The target is a DUF2185 domain-containing protein from Comamonadaceae. Its site combines hydrophobic strand residues with an aspartate-rich loop, and the binder is a nanobody.

Target sequence: MTWNFLQPRNLAVITTNRVVAGENEVLHVSHDEDDGGWQFLDGAAFAEADALVVGLGRMIDSDPTLAELADLPEGFVAKRRSKSDAWVRERRV

Starting nanobody: QVQLQESGGGLVQAGGSLRLSCAASGSTLPIILMGWYRQAPGKEREFVATISSRGTAIYADSVKGRFTISRDNAKNTVYLQMNSLKPEDTAVYYCAVKVFDPSSPDGFKKYWGQGTQVTVSS

The predicted pose of the binder on its target:
């Protein structure tokens, strides 16, 4: 397996319990400026209790379509309407 | 709004130990993730360790088995116990937190500490 992210597989990233459970797809990804952090979200509102911290590698292993975002620049977000749709990238203001 | 106060850095001989602390104040919303990052001269800032409010800890490979992260949710304080220190661990160590923020597009807002110097002499 080719690992293309600059961050290691064990980087702590934020997701939600519904994403980890496979109930919702990852549709909103952000790459934080200044620290290289990542969030993998389904785009729906969530409560604090729904937030989970997992390793970056776990997210990519569970959804290989996320691997194409390895070159998403810091300070950007990527959004898609479904797992089969292309990502649209935009700078976070 | 949220202020981070780091402490515990200093000079230590190789093989020694240090314990860093970072207290977060001024937040009325839950702090979901607390962590430590470090930056050595001429290098990019790198991830060291993070811990969730539920106690899930994740470590960089370079510190696994030597560093332990913990947090006291009542005090909104995160700690980094650094054992078996090596000269390669020399860096400014930064505390960072992600606070739940329902008004943010990502649901979180991030805050950084000022950094504390750790120097490991050989």
């Amino acid at each position: 397996m080719t690992w293309n992210f600059l961050q290691p597989r064990n980087l702590a990233v934020i997701t939600t319990n519904r994403v980890v459970a496979g109930e919702n797809e990852v549709l909103h990804v952000s790459h934080d400026e200044d620290d290289g952090g990542w969030q993998f979200l389904d785009g729906a509102a969530f409560a604090e209790a729904d937030a989970l911290v997992v390793g970056l590698g776990r997210m990519i292993d569970s959804d290989p379509t996320l691997a194409e975002l390895a070159d998403l620049p810091e300070g950007f977000v990527a959004k898609r309407r479904s797992k089969s749709d292309a990502w649209v990238r935009e700078r976070r203001v | 709004q949220v202020q981070l106060q780091e402490s515990g850095g200093g000079l230590v001989q190789a093989g020694g130990s240090l314990r860093l602390s970072c207290a977060a104040s001024g937040s009325t919303l839950p702090i979901i993730l607390m962590g430590w990052y470090r930056q050595a001269p001429g290098k990019e800032r790198e991830f060291v360790a993070t811990i969730s409010s539920r106690g899930t800890a994740i470590y960089a490979d370079s510190v696994k088995g030597r560093f332990t992260i913990s947090r006291d949710n009542a005090k909104n304080t995160v700690y980094l116990q650094m054992n078996s220190l090596k000269p390669e661990d020399t860096a400014v160590y930064y505390c960072a937190v992600k606070v739940f923020d329902p008004s943010s597009p990502d649901g979180f807002k991030k805050y950084w500490g000022q950094g504390t110097q750790v120097t490991v002499s050989s």

All structures and binding effects here are computed rather than measured. Numbering is sequential along each chain and follows no antibody scheme.

At the outset, the nanobody's CDR1 and CDR2 loops lie around target V53, while CDR3 reaches from target F46 to the acidic D32, D34 and D35. Each round makes substitutions in the template, the best design so far.

## Round 1: D106N

Binder D106, in CDR3, hydrogen-bonds to target H28 and S30 and forms a salt bridge with R92, but lies near the like-charged D32. D106N renders the binder neither more nor less potent in predicted binding. Asparagine hydrogen-bonds to target Q39 and rests against R92, while binder K110 loses its bridge to target D34. Relief of repulsion may offset the lost bonds.

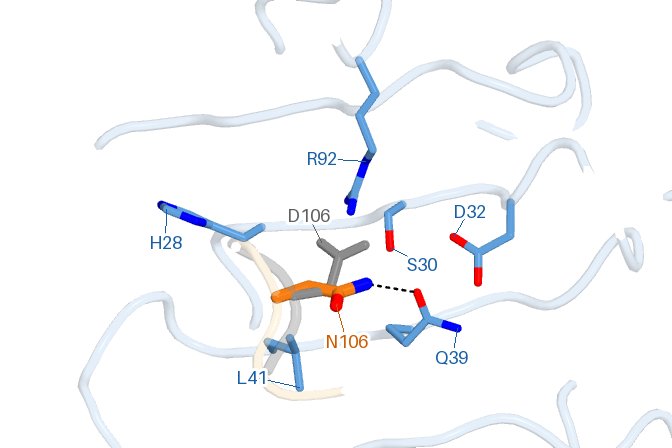
D106N, with the old side chain gray, the new one orange, and target residues including H28, S30, D32, Q39 and R92 blue. In every panel, a dashed line is a polar contact in that particular model; the text goes by what most predictions agree on, which may be fewer bonds.

## Round 2: Y59M

Binder Y59, in CDR2, only grazes target N10. In this model, Y59M appears to leave binding no better or worse. Methionine makes a backbone hydrogen bond to target N10, which probably depends little on the side chain.

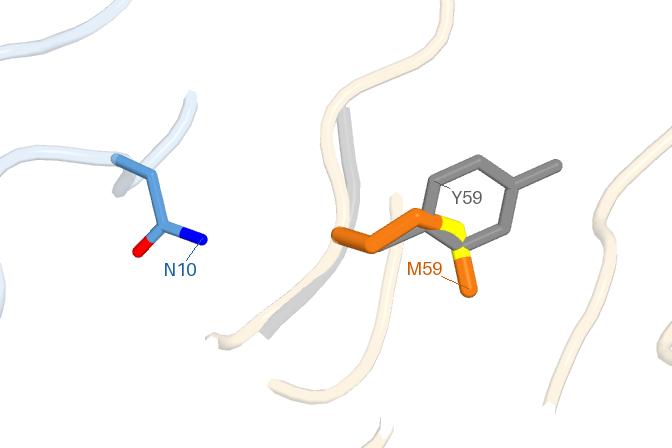
Y59M beside target N10.

## Round 3: F100M

Binder F100, in CDR3, lies against target A47 and E48. Following F100M, the target is expected to be bound as well as by the template. Methionine keeps these contacts and reaches target F46, suggesting that a flexible hydrophobic chain can stand in for the ring.

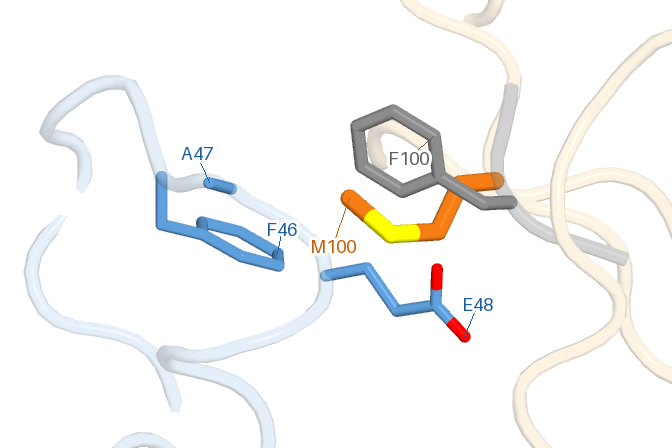
F100M with target F46, A47 and E48.

## Round 4: K110I

K110I removes a CDR3 lysine that forms salt bridges with target D32, D34 and D35. The modelled hold on the target is neither tighter nor looser. Isoleucine still touches target D34 and D35, though binder W112 loses contact with D34. The bridges may be worth little overall, since charged groups must shed water to pair.

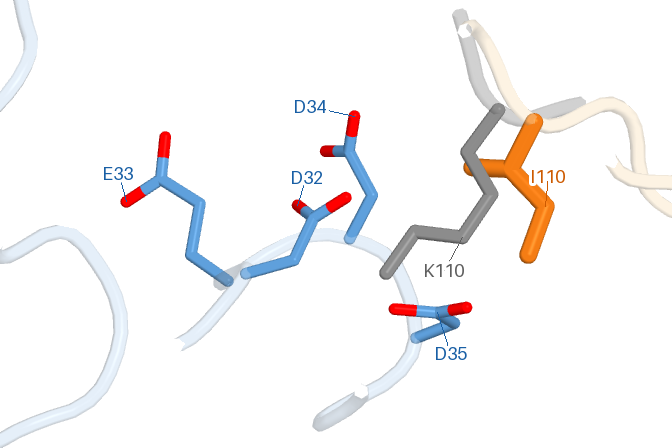
K110I with target D32, E33, D34 and D35.

## Round 5: I58V

Binder I58, in CDR2, contacts target N10 and A12. With I58V, predicted binding holds steady. Valine retains both neighbours and adds target L11, so the deleted carbon seems dispensable.

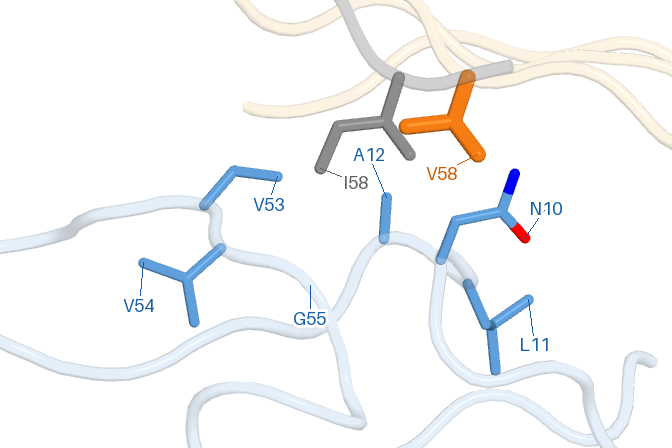
I58V with target N10, L11, A12 and V53.

## Round 6: D106K

D106K reverses the charge of the binder aspartate lying between target D32 and R92. It leaves the binder about equally potent in computed binding. Lysine pairs with target D32 but sits against the positive R92, apparently trading one repulsion for another.

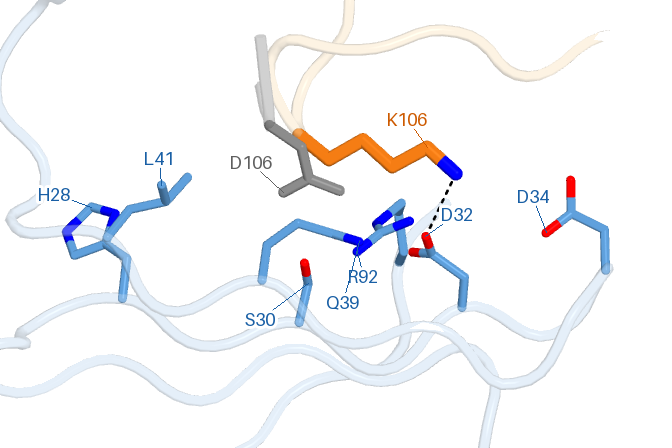
D106K with target D32, Q39 and R92.

## Round 7: L33F+R54Y+D106Q

In CDR1, binder L33 touches target V53. In CDR2, R54 hydrogen-bonds to the backbone of target A51, while binder D106 bonds to target H28, S30 and R92. In this model, L33F+R54Y+D106Q appears to make binding far worse. The complex cannot be placed reliably, so the new contacts are unknown. The added rings may crowd the interface, but no single substitution can be blamed.

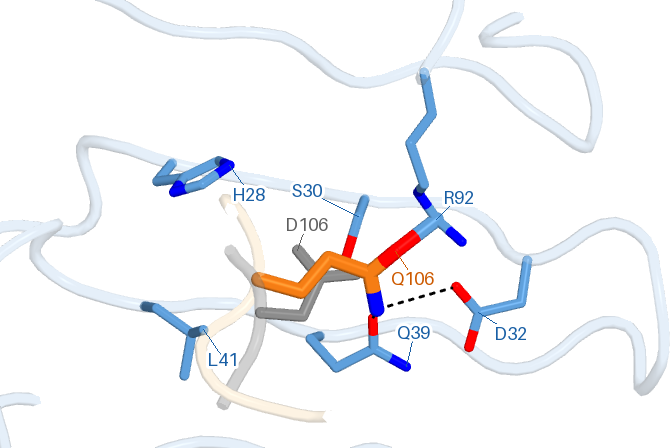
D106Q with target H28, S30, D32 and R92.

## Round 8: D106E

D106E lengthens the binder's acidic side chain beside target H28, S30 and R92. The target is predicted to be bound about as well as before. Glutamate keeps the bridge to target R92 without the hydrogen bonds, which suggests that those bonds matter little. The starting design remains the template.

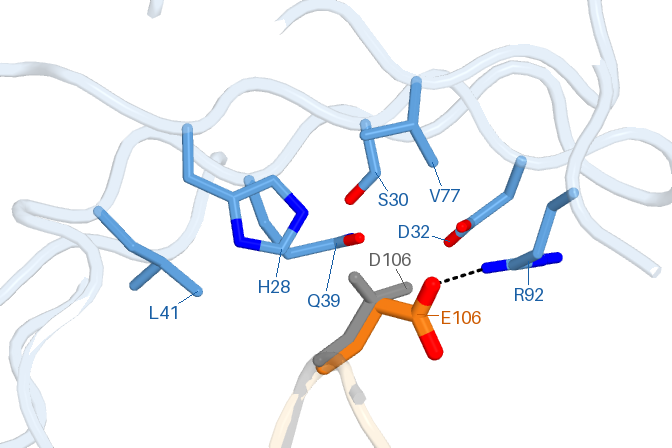
D106E with target H28, S30, D32 and R92.

## Round 9: G107Y

G107Y places an aromatic ring on a CDR3 glycine that has no lasting target contact. The predicted hold is tighter, and this design becomes the template. Tyrosine settles against target L41 and F46, plausibly burying hydrophobic surface that glycine leaves open.

The neighbouring contacts also shift. Binder P105 and D106 gain backbone hydrogen bonds to target R92 and Q39, respectively, while D106 gives up its bond to target H28 and its bridge to R92.

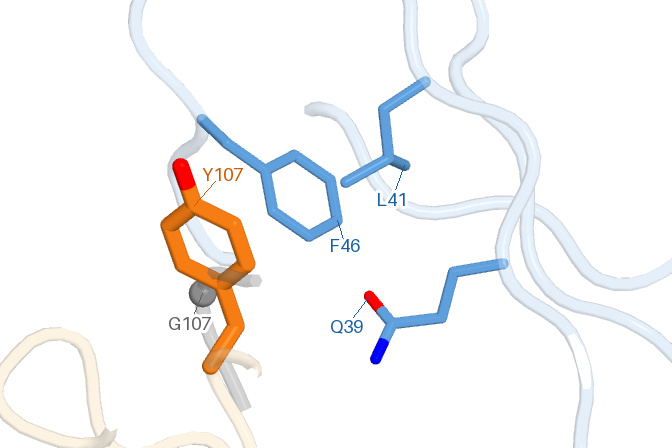
G107Y with target Q39, L41 and F46.

## Round 10: F100Y+P105N+Y107D

Within CDR3, F100 covers target F46, A47 and E48, the P105 backbone bonds to target R92, and Y107 meets target L41 and F46. With F100Y+P105N+Y107D, predicted binding deteriorates, and the template stays. No dependable arrangement of the complex emerges. Aspartate would plausibly suit the hydrophobic patch poorly, though its effect is not isolated.

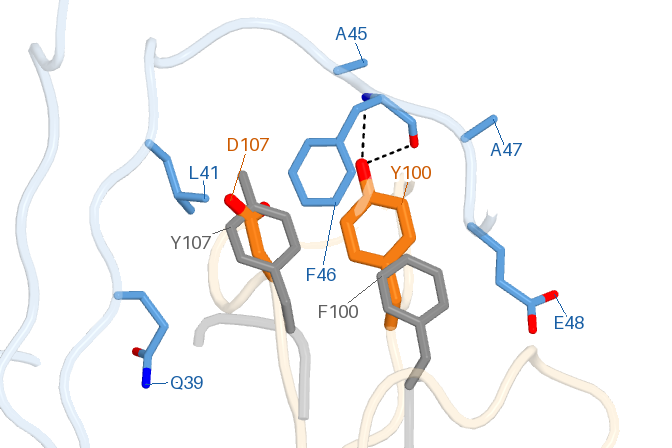
F100Y and Y107D with target L41, F46, A47 and E48.

## Round 11: I58F+P102S+D106N

Binder I58 now touches target A12, V53 and V54. In CDR3, P102 has no persistent partner, and D106 contacts target Q39 and R92 near D32. I58F+P102S+D106N renders the binder far more potent in predicted binding, and all three substitutions are carried forward.

Phenylalanine extends the packing to target G55, serine remains without a steady contact, and asparagine leans on target R92. Binder L33 also shifts from target I14 to A12. A broad ring lying over small strand residues is a plausible explanation, but the credit belongs to the set.

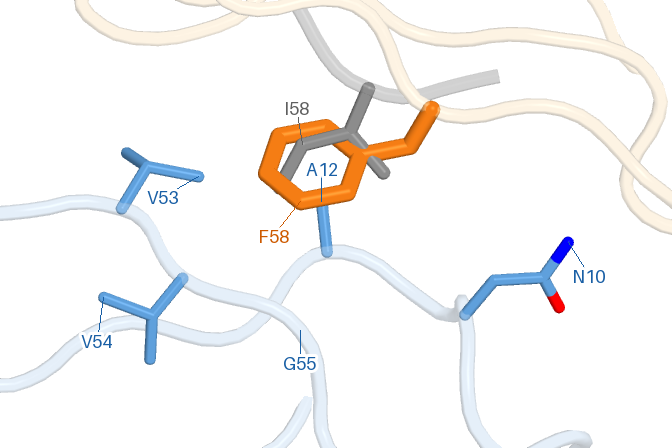
I58F with target A12, V53, V54 and G55.

## Round 12: L33A

Binder L33 sits against target A12 and V53. In this model, L33A appears to leave the nanobody worse at binding, so leucine stays. Alanine makes no stable contact, although binder I32 and T50 now reach target I14 and A12, respectively. The shorter side chain probably leaves a gap that these neighbours cannot make up for.

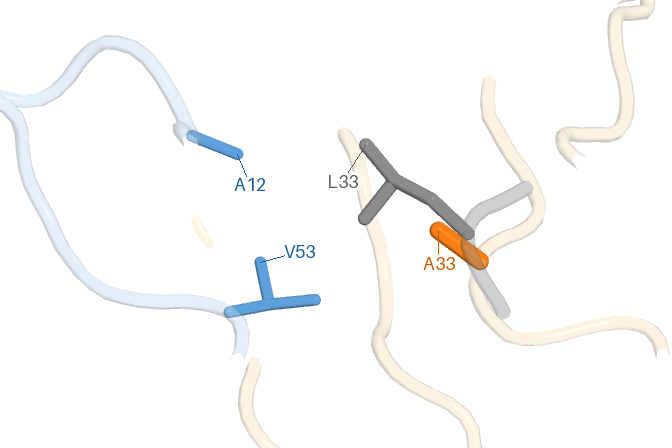
L33A with target A12 and V53.

## Round 13: R54S+F58L+F100Y

Binder R54 here bonds to the backbone of target A49. Binder F58 covers target A12 and V53 to G55, and F100 covers target F46 to E48. Following R54S+F58L+F100Y, the target is expected to be bound far worse than by the template, which is retained.

In the altered pose, serine has no regular partner and leucine touches only target N10. Tyrosine preserves its packing and adds hydrogen bonds to the backbone of target F46 and E48. Lost strand coverage may outweigh those bonds, though the effects cannot be separated.

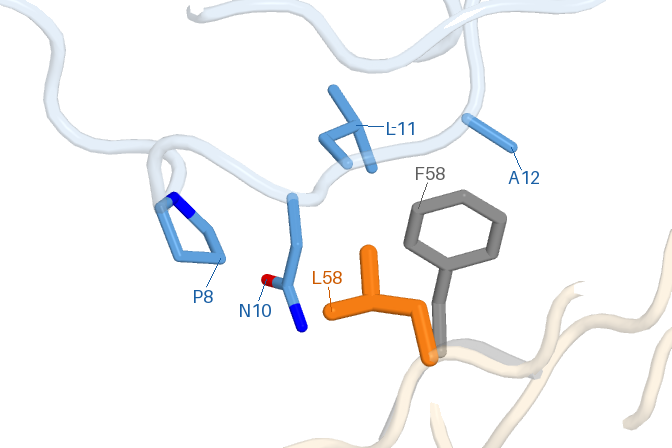
F58L with target P8, N10, L11 and A12, the old binder overlaid on the new pose.

## Round 14: N106D

N106D restores the binder's original aspartate in place of an asparagine resting on target R92. The computed hold is tighter, making this the template. Aspartate keeps that contact and regains the backbone hydrogen bond to target Q39, while binder I32 and K98 close onto target I14.

Better seating may outweigh renewed repulsion from target D32 and the loss of salt bridges from binder K98 to target D32 and from binder K110 to target D35. Aspartate and asparagine are interchangeable in round 1, so the preference seems to depend on the surrounding design.

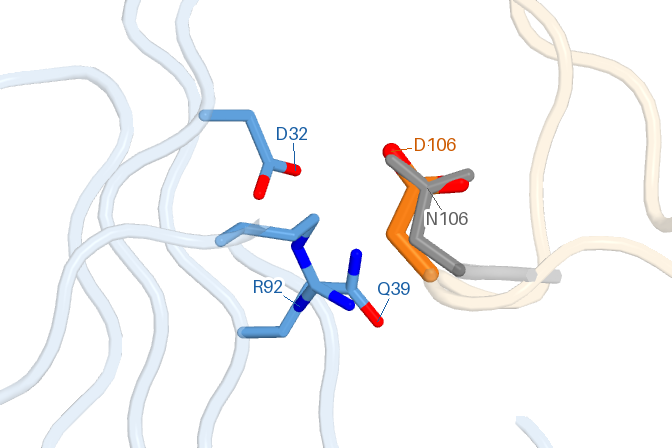
N106D with target D32, Q39 and R92.

## Round 15: P30Q

Binder P30, in CDR1, rests against target E48. With P30Q, modelled binding holds steady, and proline stays. Glutamine adds a hydrogen bond to the same glutamate, perhaps merely replacing one made with water.

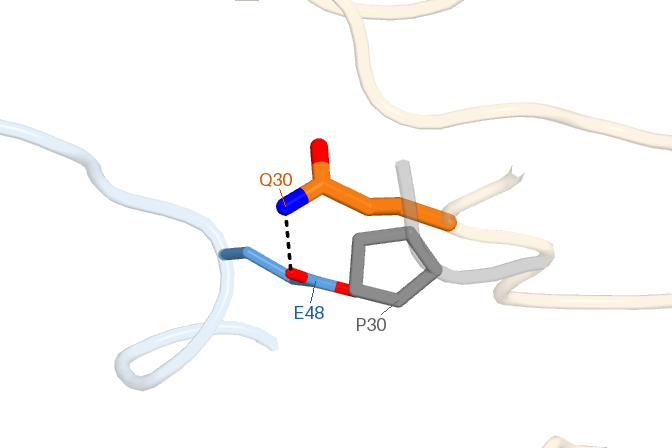
P30Q beside target E48.

## Round 16: P105S+Y107W+K110R

Binder P105 bonds to target R92, and Y107 contacts target L41 and F46. Binder K110 lies along the target's aspartates, pairing with D32. P105S+Y107W+K110R renders predicted binding neither stronger nor weaker, and the template is unchanged.

Serine preserves the backbone bond, tryptophan keeps target F46 but not L41, and arginine adds a bridge to target D35. Binder I32 loses target I14 and V53. These gains and losses may cancel.

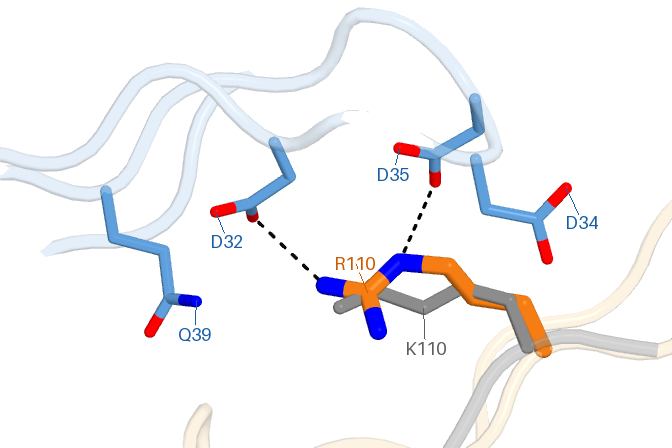
K110R with target D32, D34, D35 and Q39.

## Round 17: I32Y+R54E+D106N

Binder I32, in CDR1, contacts target I14, A51 and V53. Binder R54 only brushes target L52, and D106 meets target Q39 and R92. In this model, I32Y+R54E+D106N appears to leave binding far worse.

Tyrosine trades target I14 for E48 and bonds to the A51 backbone, glutamate finds no steady partner, and asparagine adds hydrogen bonds to target D32 and R92. Binder L33, F47 and K98 lose target A12, P8 and I14, respectively. Disturbed packing or a new negative charge near an acidic target may contribute, but the contacts do not settle the cause.

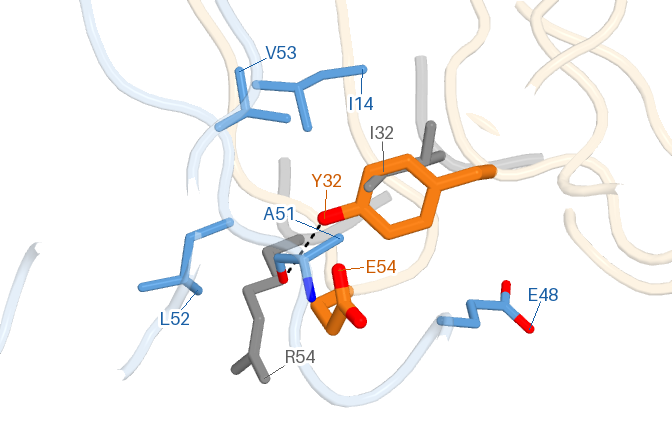
I32Y and R54E with target I14, E48, A51, L52 and V53.

## What the target asks of a binder

The best design is the template from round 14. It carries I58F+P102S+G107Y and is predicted to bind far better than the start, with a confidently modelled interface.

Final nanobody: QVQLQESGGGLVQAGGSLRLSCAASGSTLPIILMGWYRQAPGKEREFVATISSRGTAFYADSVKGRFTISRDNAKNTVYLQMNSLKPEDTAVYYCAVKVFDSSSPDYFKKYWGQGTQVTVSS

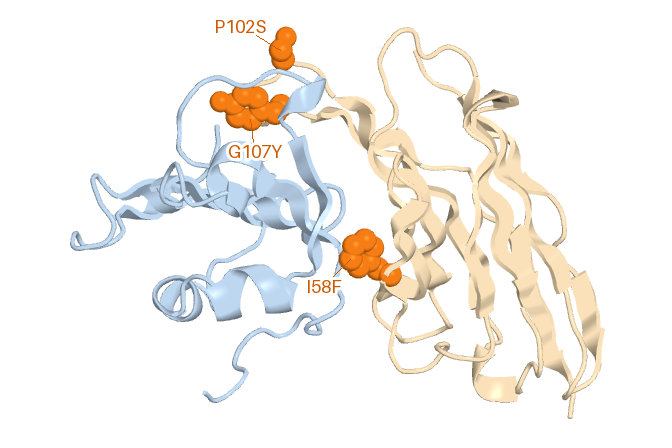
The final complex, with the target pale blue, the binder pale orange and side chains that differ from the start as orange spheres.

The predictions favor hydrophobic coverage of the target's strands. Aliphatic binder residues I32 and L33 cover target A12, I14, A51 and V53, and aromatic F58, introduced together with S102, extends over target V54 and G55. In CDR3, they favor an aromatic ring at 107 against target L41 and F46, flanked by the untested F108 and a large hydrophobic side chain at 100.

Polar positions appear more tolerant. Binder 106 accepts several side chains in the starting design, although aspartate is preferred to asparagine in the final one. Binder 110 faces the acidic loop but needs no positive charge in the starting design, and an extra hydrogen bond at 30 brings no evident gain.

The predictions argue against trimming binder L33 to alanine. Less certainly, because these were tried only in combinations, they also disfavor aromatic rings at 32 or 33, replacement of R54, leucine at 58 and aspartate at 107.